Side-chain replacements in a minibinder for a transposase zinc finger

The target is the zinc finger of the bacterial transposase IS204/IS1001/IS1096/IS1165.

Target sequence: MNSRDIISLGLGLEAPWEIKGQILDTEKVPYELRLTIKADRGAKYPCPVCGAMCKARDFKVKTWRHLNFFQHHCYITAPVPRIRCEHHGVKQITVPWASKGSKFTLLFEQAAMVLVRDKPVLTAARILEMKDKRLWPTTRERRRMWSRWSPICPEPSSPA

Starting binder sequence: SEEEVLRQMRPHFRAFRRKLRRAANAPPGEFRRAYRELRRQWREMLRFIESLIKSGEGIDEEFVMFFYSFMRQFFQ

All structures and binding effects described here are predicted by computation, and none has been measured.

The first design, L6→V + R17→K + E61→D, is predicted to bind more weakly than the starting binder, which remains the baseline. In the first helix, R17 hydrogen-bonds to the backbone of target L9 and lies against L11 and L107, whereas lysine reaches only target G10. V6 adds contact with target L9, and position 61 stays off the interface. The lost arginine contacts may matter, but their effect is not isolated.

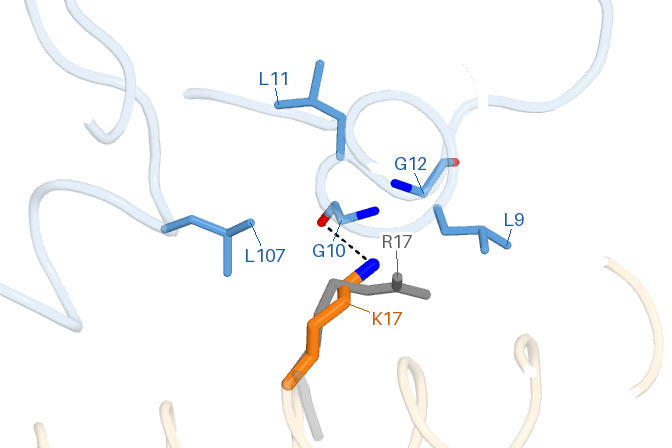
R17→K beside target L9, G10, L11, G12 and L107, with the old side chain in gray, the new one in orange and the target in blue. The close-ups each come from a single predicted structure, whose polar contacts are dashed; the description keeps to bonds found in a majority of the models.

With V5→I + Y35→Q + E61→R, predicted binding is essentially unchanged, and the baseline stays. Glutamine in the second helix preserves the tyrosine's hydrogen bond to target D118 but gives up its packing against V114 and D118. I5 meets target M1 more fully. Either the ring is dispensable or the new contact compensates for it.

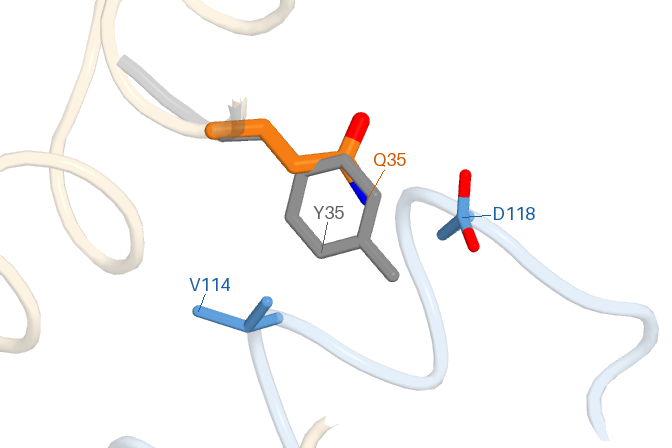
Y35→Q with target V114 and D118.

L20→N + P27→N is disfavored by the calculation and set aside. L20 rests against target Q110 and V114, which the polar asparagine only grazes, and binder F31 also loses V114. Since loop position 27 hardly meets the target in either form, poorer nonpolar coverage of this target helix is the likelier cause.

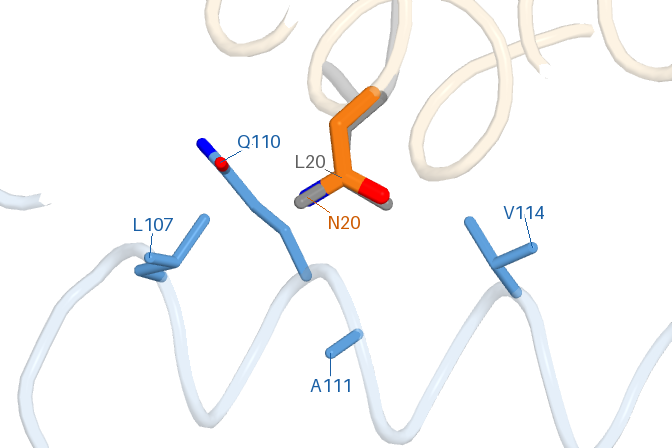
L20→N among target L107, Q110, A111 and V114.

The design R10→M + F13→Y + Q76→G is predicted to bind worse than the baseline. M10 still lies on target L9, and Y13 keeps the phenylalanine's contacts while adding a hydrogen bond to the backbone of target G10. However, binder R17 loses its hold on target L9 and L11, and G76 gives up a glancing contact with target K119. The new hydrogen bond may simply come at a neighbor's expense.

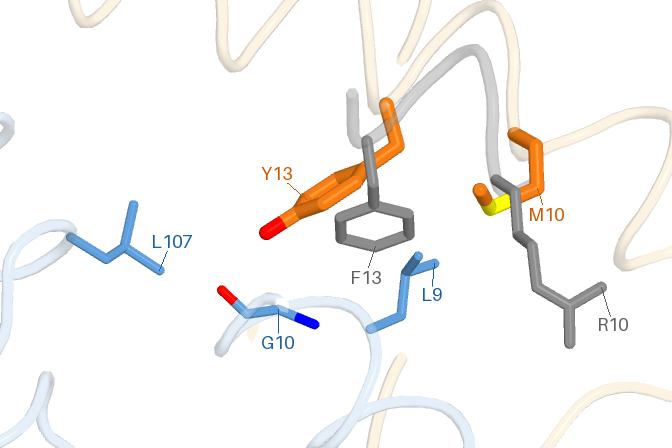
F13→Y and R10→M near target L9, G10 and L107.

L20→Y + F31→W + Y35→E + D60→E is strongly disfavored by the calculation. No reliable bound arrangement emerges, so the new contacts cannot be read. The original residues at 20, 31 and 35 all cover target V114. Larger rings could crowd that site, and glutamate could repel target D118, although neither explanation is tested separately.

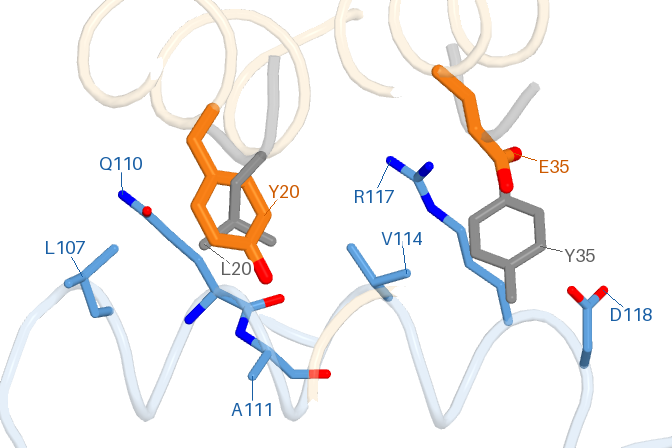
L20→Y and Y35→E with target L107, Q110, A111, V114, R117 and D118.

F31→L + E61→K + Y68→K is predicted to bind more weakly, leaving the baseline in place. F31 spans target V114, R117 and D118, but leucine retains only R117. Target D118 also loses its salt bridge to binder R32 and its hydrogen bond to Y35. Neither lysine makes lasting contact, which suggests that the phenyl ring helps organize this part of the interface.

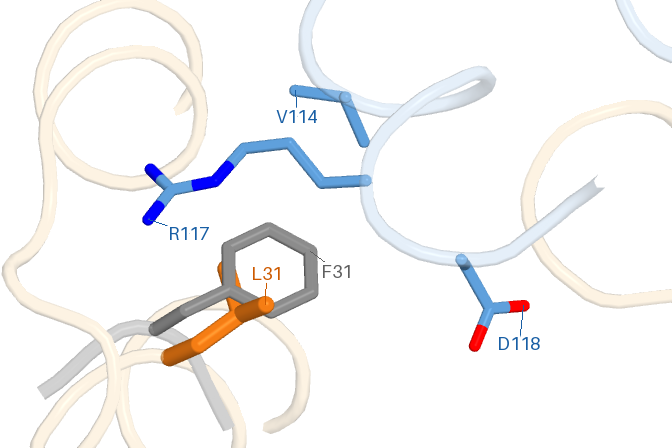
F31→L beside target V114, R117 and D118.

The calculation is indifferent to F63→V + F66→N, which is not carried forward. Both rings project from the third helix onto target I6, with F63 also touching target M1 and F66 touching target F69. Valine keeps I6 and picks up N2, while asparagine moves to target F70. These positions evidently tolerate smaller, nonaromatic residues.

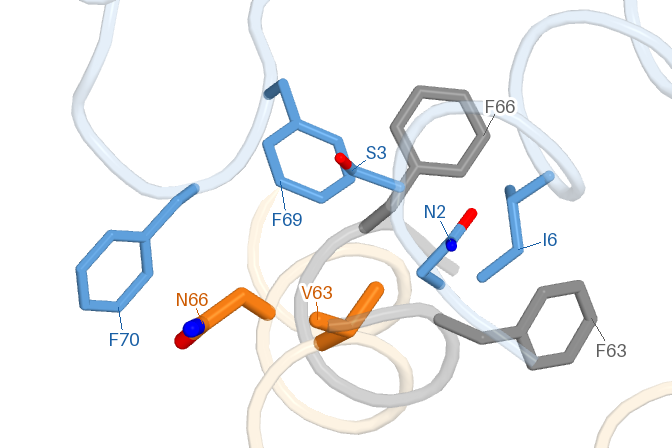
F66→N and F63→V with target N2, S3, I6, F69 and F70, the old binder overlaid on the new pose.

For F13→M + E61→D + F66→M, the prediction is again about level with the baseline, which is retained. M13 covers target L9 and G10 as the ring did. M66 keeps target F69 but leaves I6, which binder F67 takes up as the binder shifts. Flexible, nonpolar methionine appears to be an adequate substitute at both sites.

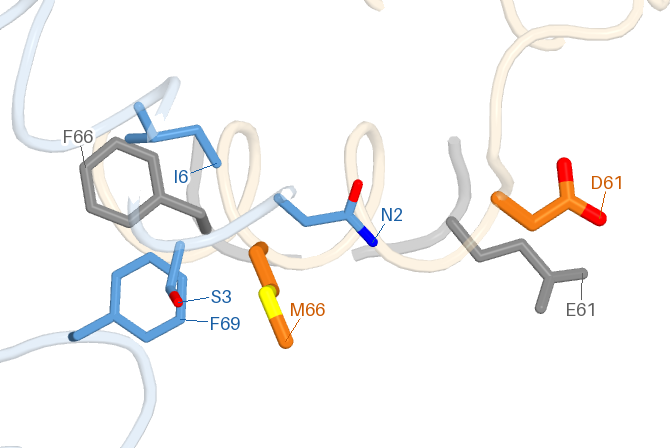
F66→M and E61→D with target N2, S3, I6 and F69, the old binder overlaid on the new pose.

N25→Y + E62→D is predicted to bind neither better nor worse and is not adopted. At the end of the first helix, N25 only brushes target R117, whereas tyrosine lies against target Q110 and M113. Position 62 remains marginal. The added packing brings no net gain, for reasons the contacts do not reveal.

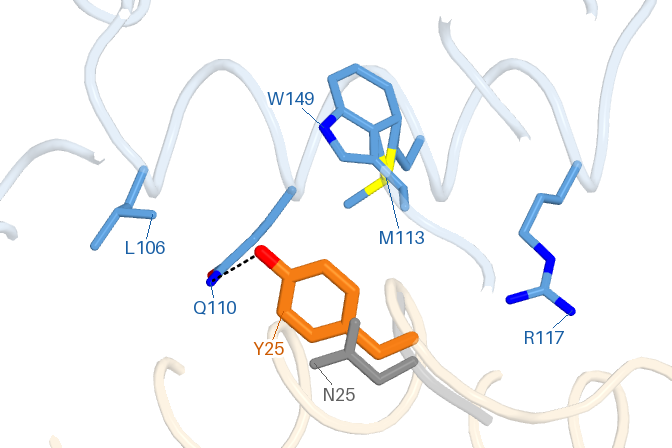
N25→Y with target L106, Q110, M113, R117 and W149.

F13→L + A24→T is predicted to bind much more weakly than the baseline. Leucine keeps target L9 but loses G10. Threonine retains the alanine's contacts with target Q110, M113 and R117 and adds a hydrogen bond to the Q110 backbone, yet binder R17 and R21 lose their packing. A branched residue at this close approach may displace the helix, though the replacement at 13 could equally be responsible.

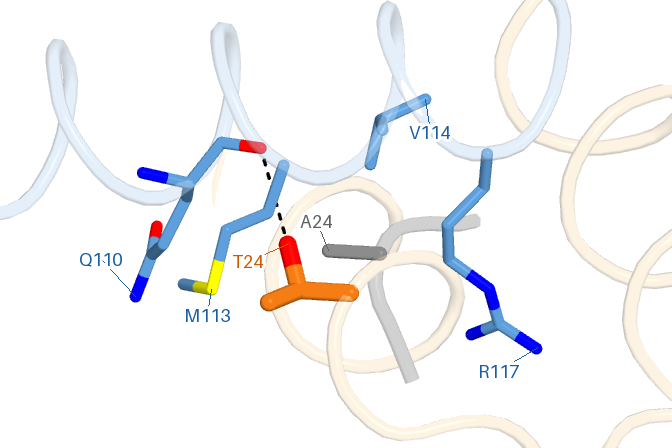
A24→T against target Q110, M113, V114 and R117.

R17→Q + Q73→N leaves predicted binding about the same, so the baseline stands. Glutamine forfeits the arginine's hydrogen bond and packing, and N73 remains peripheral. The binder shifts, bringing its L20 onto target L107 and its M9 onto target M1. R17 is therefore not indispensable, and its loss alone may not explain the first design.

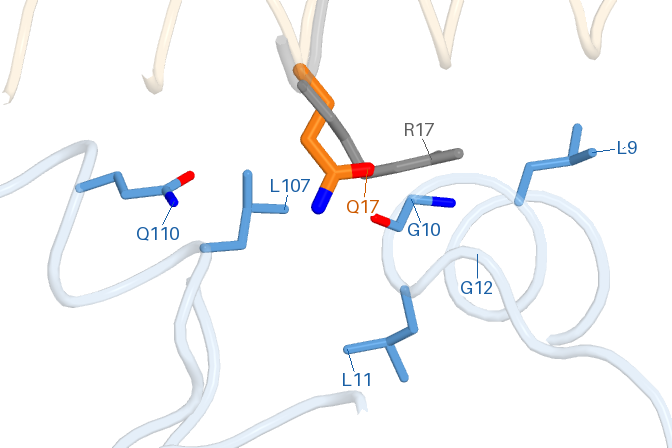
R17→Q near target L9, G10, L11, G12, L107 and Q110.

The calculation disfavors F13→Y + E61→V + F63→G + F66→R. Y13 packs as phenylalanine did, but neither G63 nor R66 holds any contact with the target, although binder F67 moves onto target I6. Valine and asparagine, which were tolerated here, both stayed engaged. Losing contact altogether may be the cost, and glycine may also loosen the helix. The baseline is unchanged.

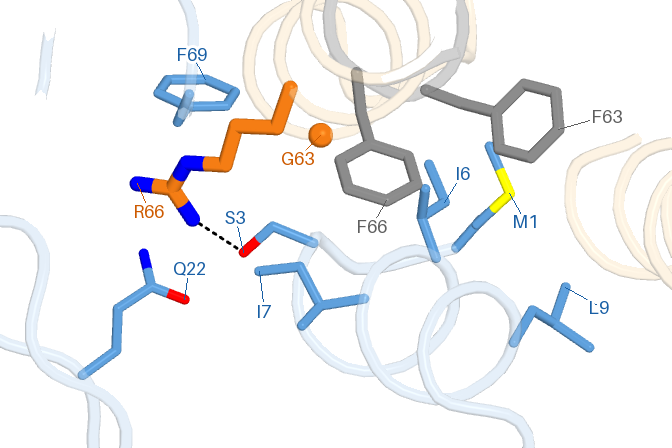
F66→R and F63→G with target M1, S3, I6, I7, L9, Q22 and F69.

A23→R + F63→Y + F74→R is predicted to bind far worse, and its placement on the target is too uncertain to interpret. In the baseline, the A23 backbone hydrogen-bonds to target R117, F63 lies on target M1 and I6, and F74 covers target L67 and A111. Arginine could be repelled at the first site and poorly accommodated at the nonpolar last one.

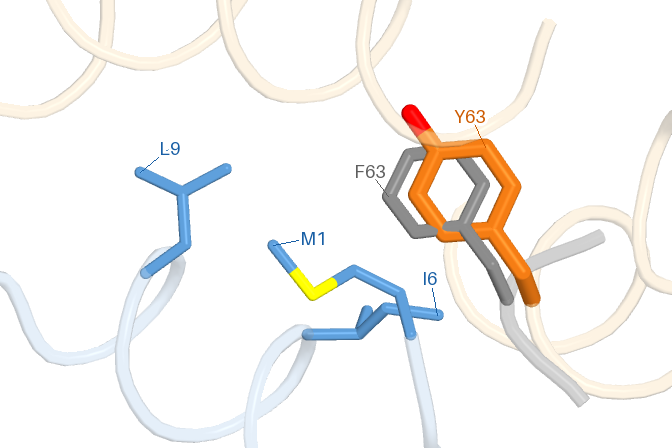
F63→Y near target M1, I6 and L9.

D60→E + F66→H + Q73→N + F74→I is predicted to bind more tightly and becomes the baseline. Histidine keeps target I6 and F69 and adds S3, a mixed surface suited to a polar ring. I74 retains target A111, while N73 takes over target L67 and hydrogen-bonds to the backbone of N68, as binder S69 now does too. E60 loosens its contact with target M1. N73 made neither of its new contacts beside F74, so the smaller isoleucine may let it approach.

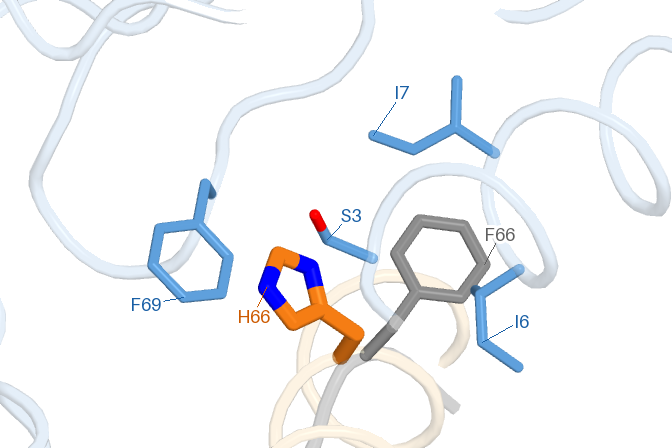
F66→H with target S3, I6, I7 and F69.

N25→W + L38→I + F63→A is favored by the calculation and is carried forward. Tryptophan settles on target M113, while I38 loses a faint contact with target V114. Alanine trades target M1 and I6 for N2, and the backbones of binder G58 and E60 now hydrogen-bond to target M1. Removing the ring plausibly lets this loop approach, but the gain cannot be assigned to one replacement.

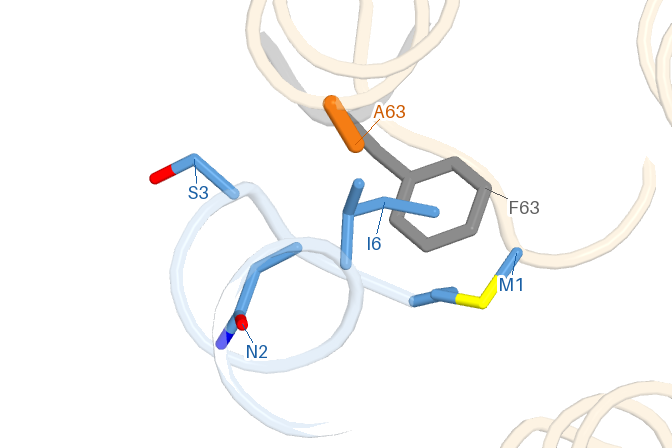
F63→A with target M1, N2, S3 and I6, the old binder overlaid on the new pose.

The design I38→L + G58→E is predicted to bind better still and becomes the new baseline. The restored leucine again grazes target V114, while loop residue E58 loses the glycine's backbone hydrogen bond to target M1. Some packing elsewhere also disappears, so the contacts do not explain the improvement. Leucine's greater preference for helices might contribute.

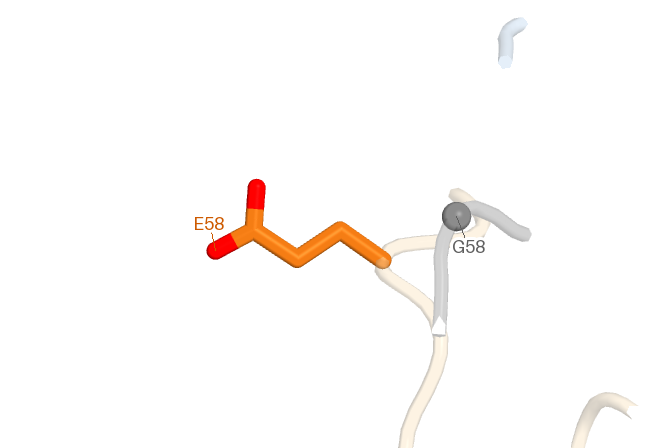
G58→E, with no target residue near enough to draw and the old binder overlaid on the new pose.

I53→E + E60→I is predicted to bind more weakly and is dropped. I60 keeps the backbone hydrogen bond to target M1 and the contact with N2, and even adds packing on M1. Position 53 makes no lasting contact in either form. The interface offers no clear explanation, though glutamate at 53 may disturb the binder's own packing.

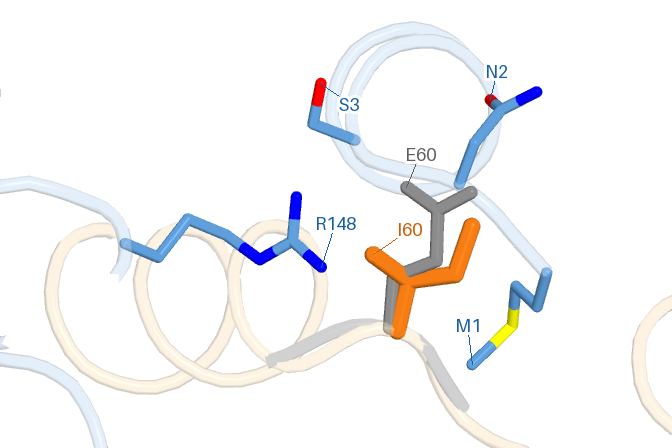
E60→I near target M1, N2, S3 and R148.

A23→I + F70→H is strongly disfavored relative to the baseline. Binder F70 lies against target G10 and L67, whereas the more polar histidine only skims target L67 and L107. I23 keeps the backbone hydrogen bond to target R117 and adds V114, but binder R21 loses target Q110. Weaker nonpolar packing at 70 and crowding at 23 are both plausible causes.

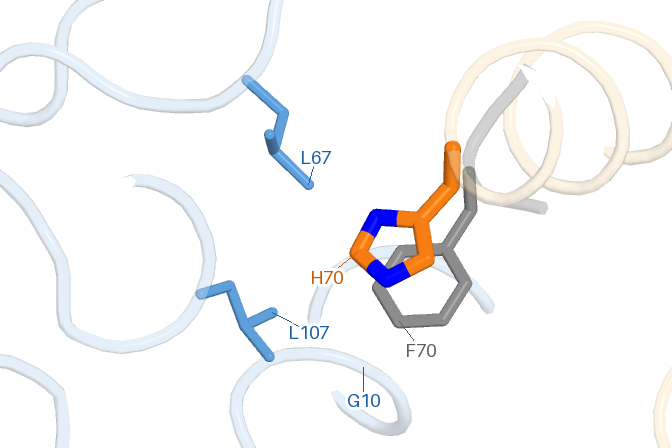
F70→H with target G10, L67 and L107.

The best design overall is the baseline produced by I38→L + G58→E. It carries N25→W + G58→E + D60→E + F63→A + F66→H + Q73→N + F74→I relative to the starting binder, and is predicted to bind much more tightly, in a confidently modeled complex.

Final binder sequence: SEEEVLRQMRPHFRAFRRKLRRAAWAPPGEFRRAYRELRRQWREMLRFIESLIKSGEEIEEEAVMHFYSFMRNIFQ

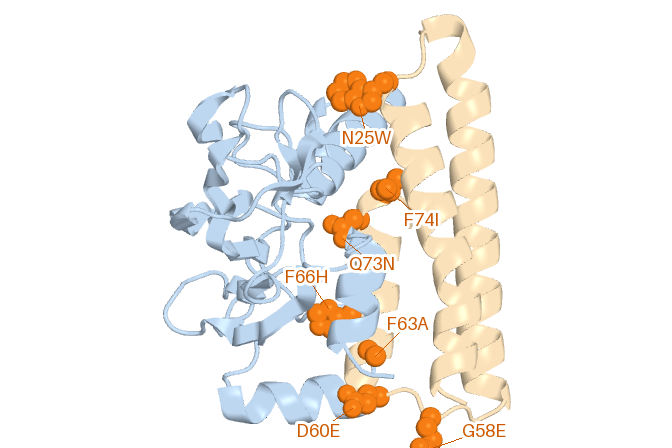
The final complex, with the target in pale blue, the binder in pale orange and side chains that differ from the start as orange spheres.

The predictions favor a binder that covers the target's N-terminal region, its L67–F70 loop and its L107–D118 helix with nonpolar side chains, supported by hydrogen bonds to exposed backbone. Against the target helix, they favor leucine at binder position 20, phenylalanine at 31, alanines at 23 and 24, and tyrosine or glutamine at 35 to hydrogen-bond with target D118. Tryptophan at 25 accompanies a predicted gain. Near target G10, phenylalanine or methionine suits binder position 13 and phenylalanine suits 70. Along the third helix, the favored combination is a small residue at 63, histidine at 66, asparagine at 73 and isoleucine at 74.

The calculation disfavors designs with larger residues at 23 or 24, polar ones at 20 or 70, leucine or tyrosine at 13, or no contact from 63 and 66. It likewise disfavors those that crowd target V114, place an acid beside target D118 or put arginine against target L67 and A111. Because every design combines replacements, these preferences are inferences, and an added contact does not by itself imply better predicted binding.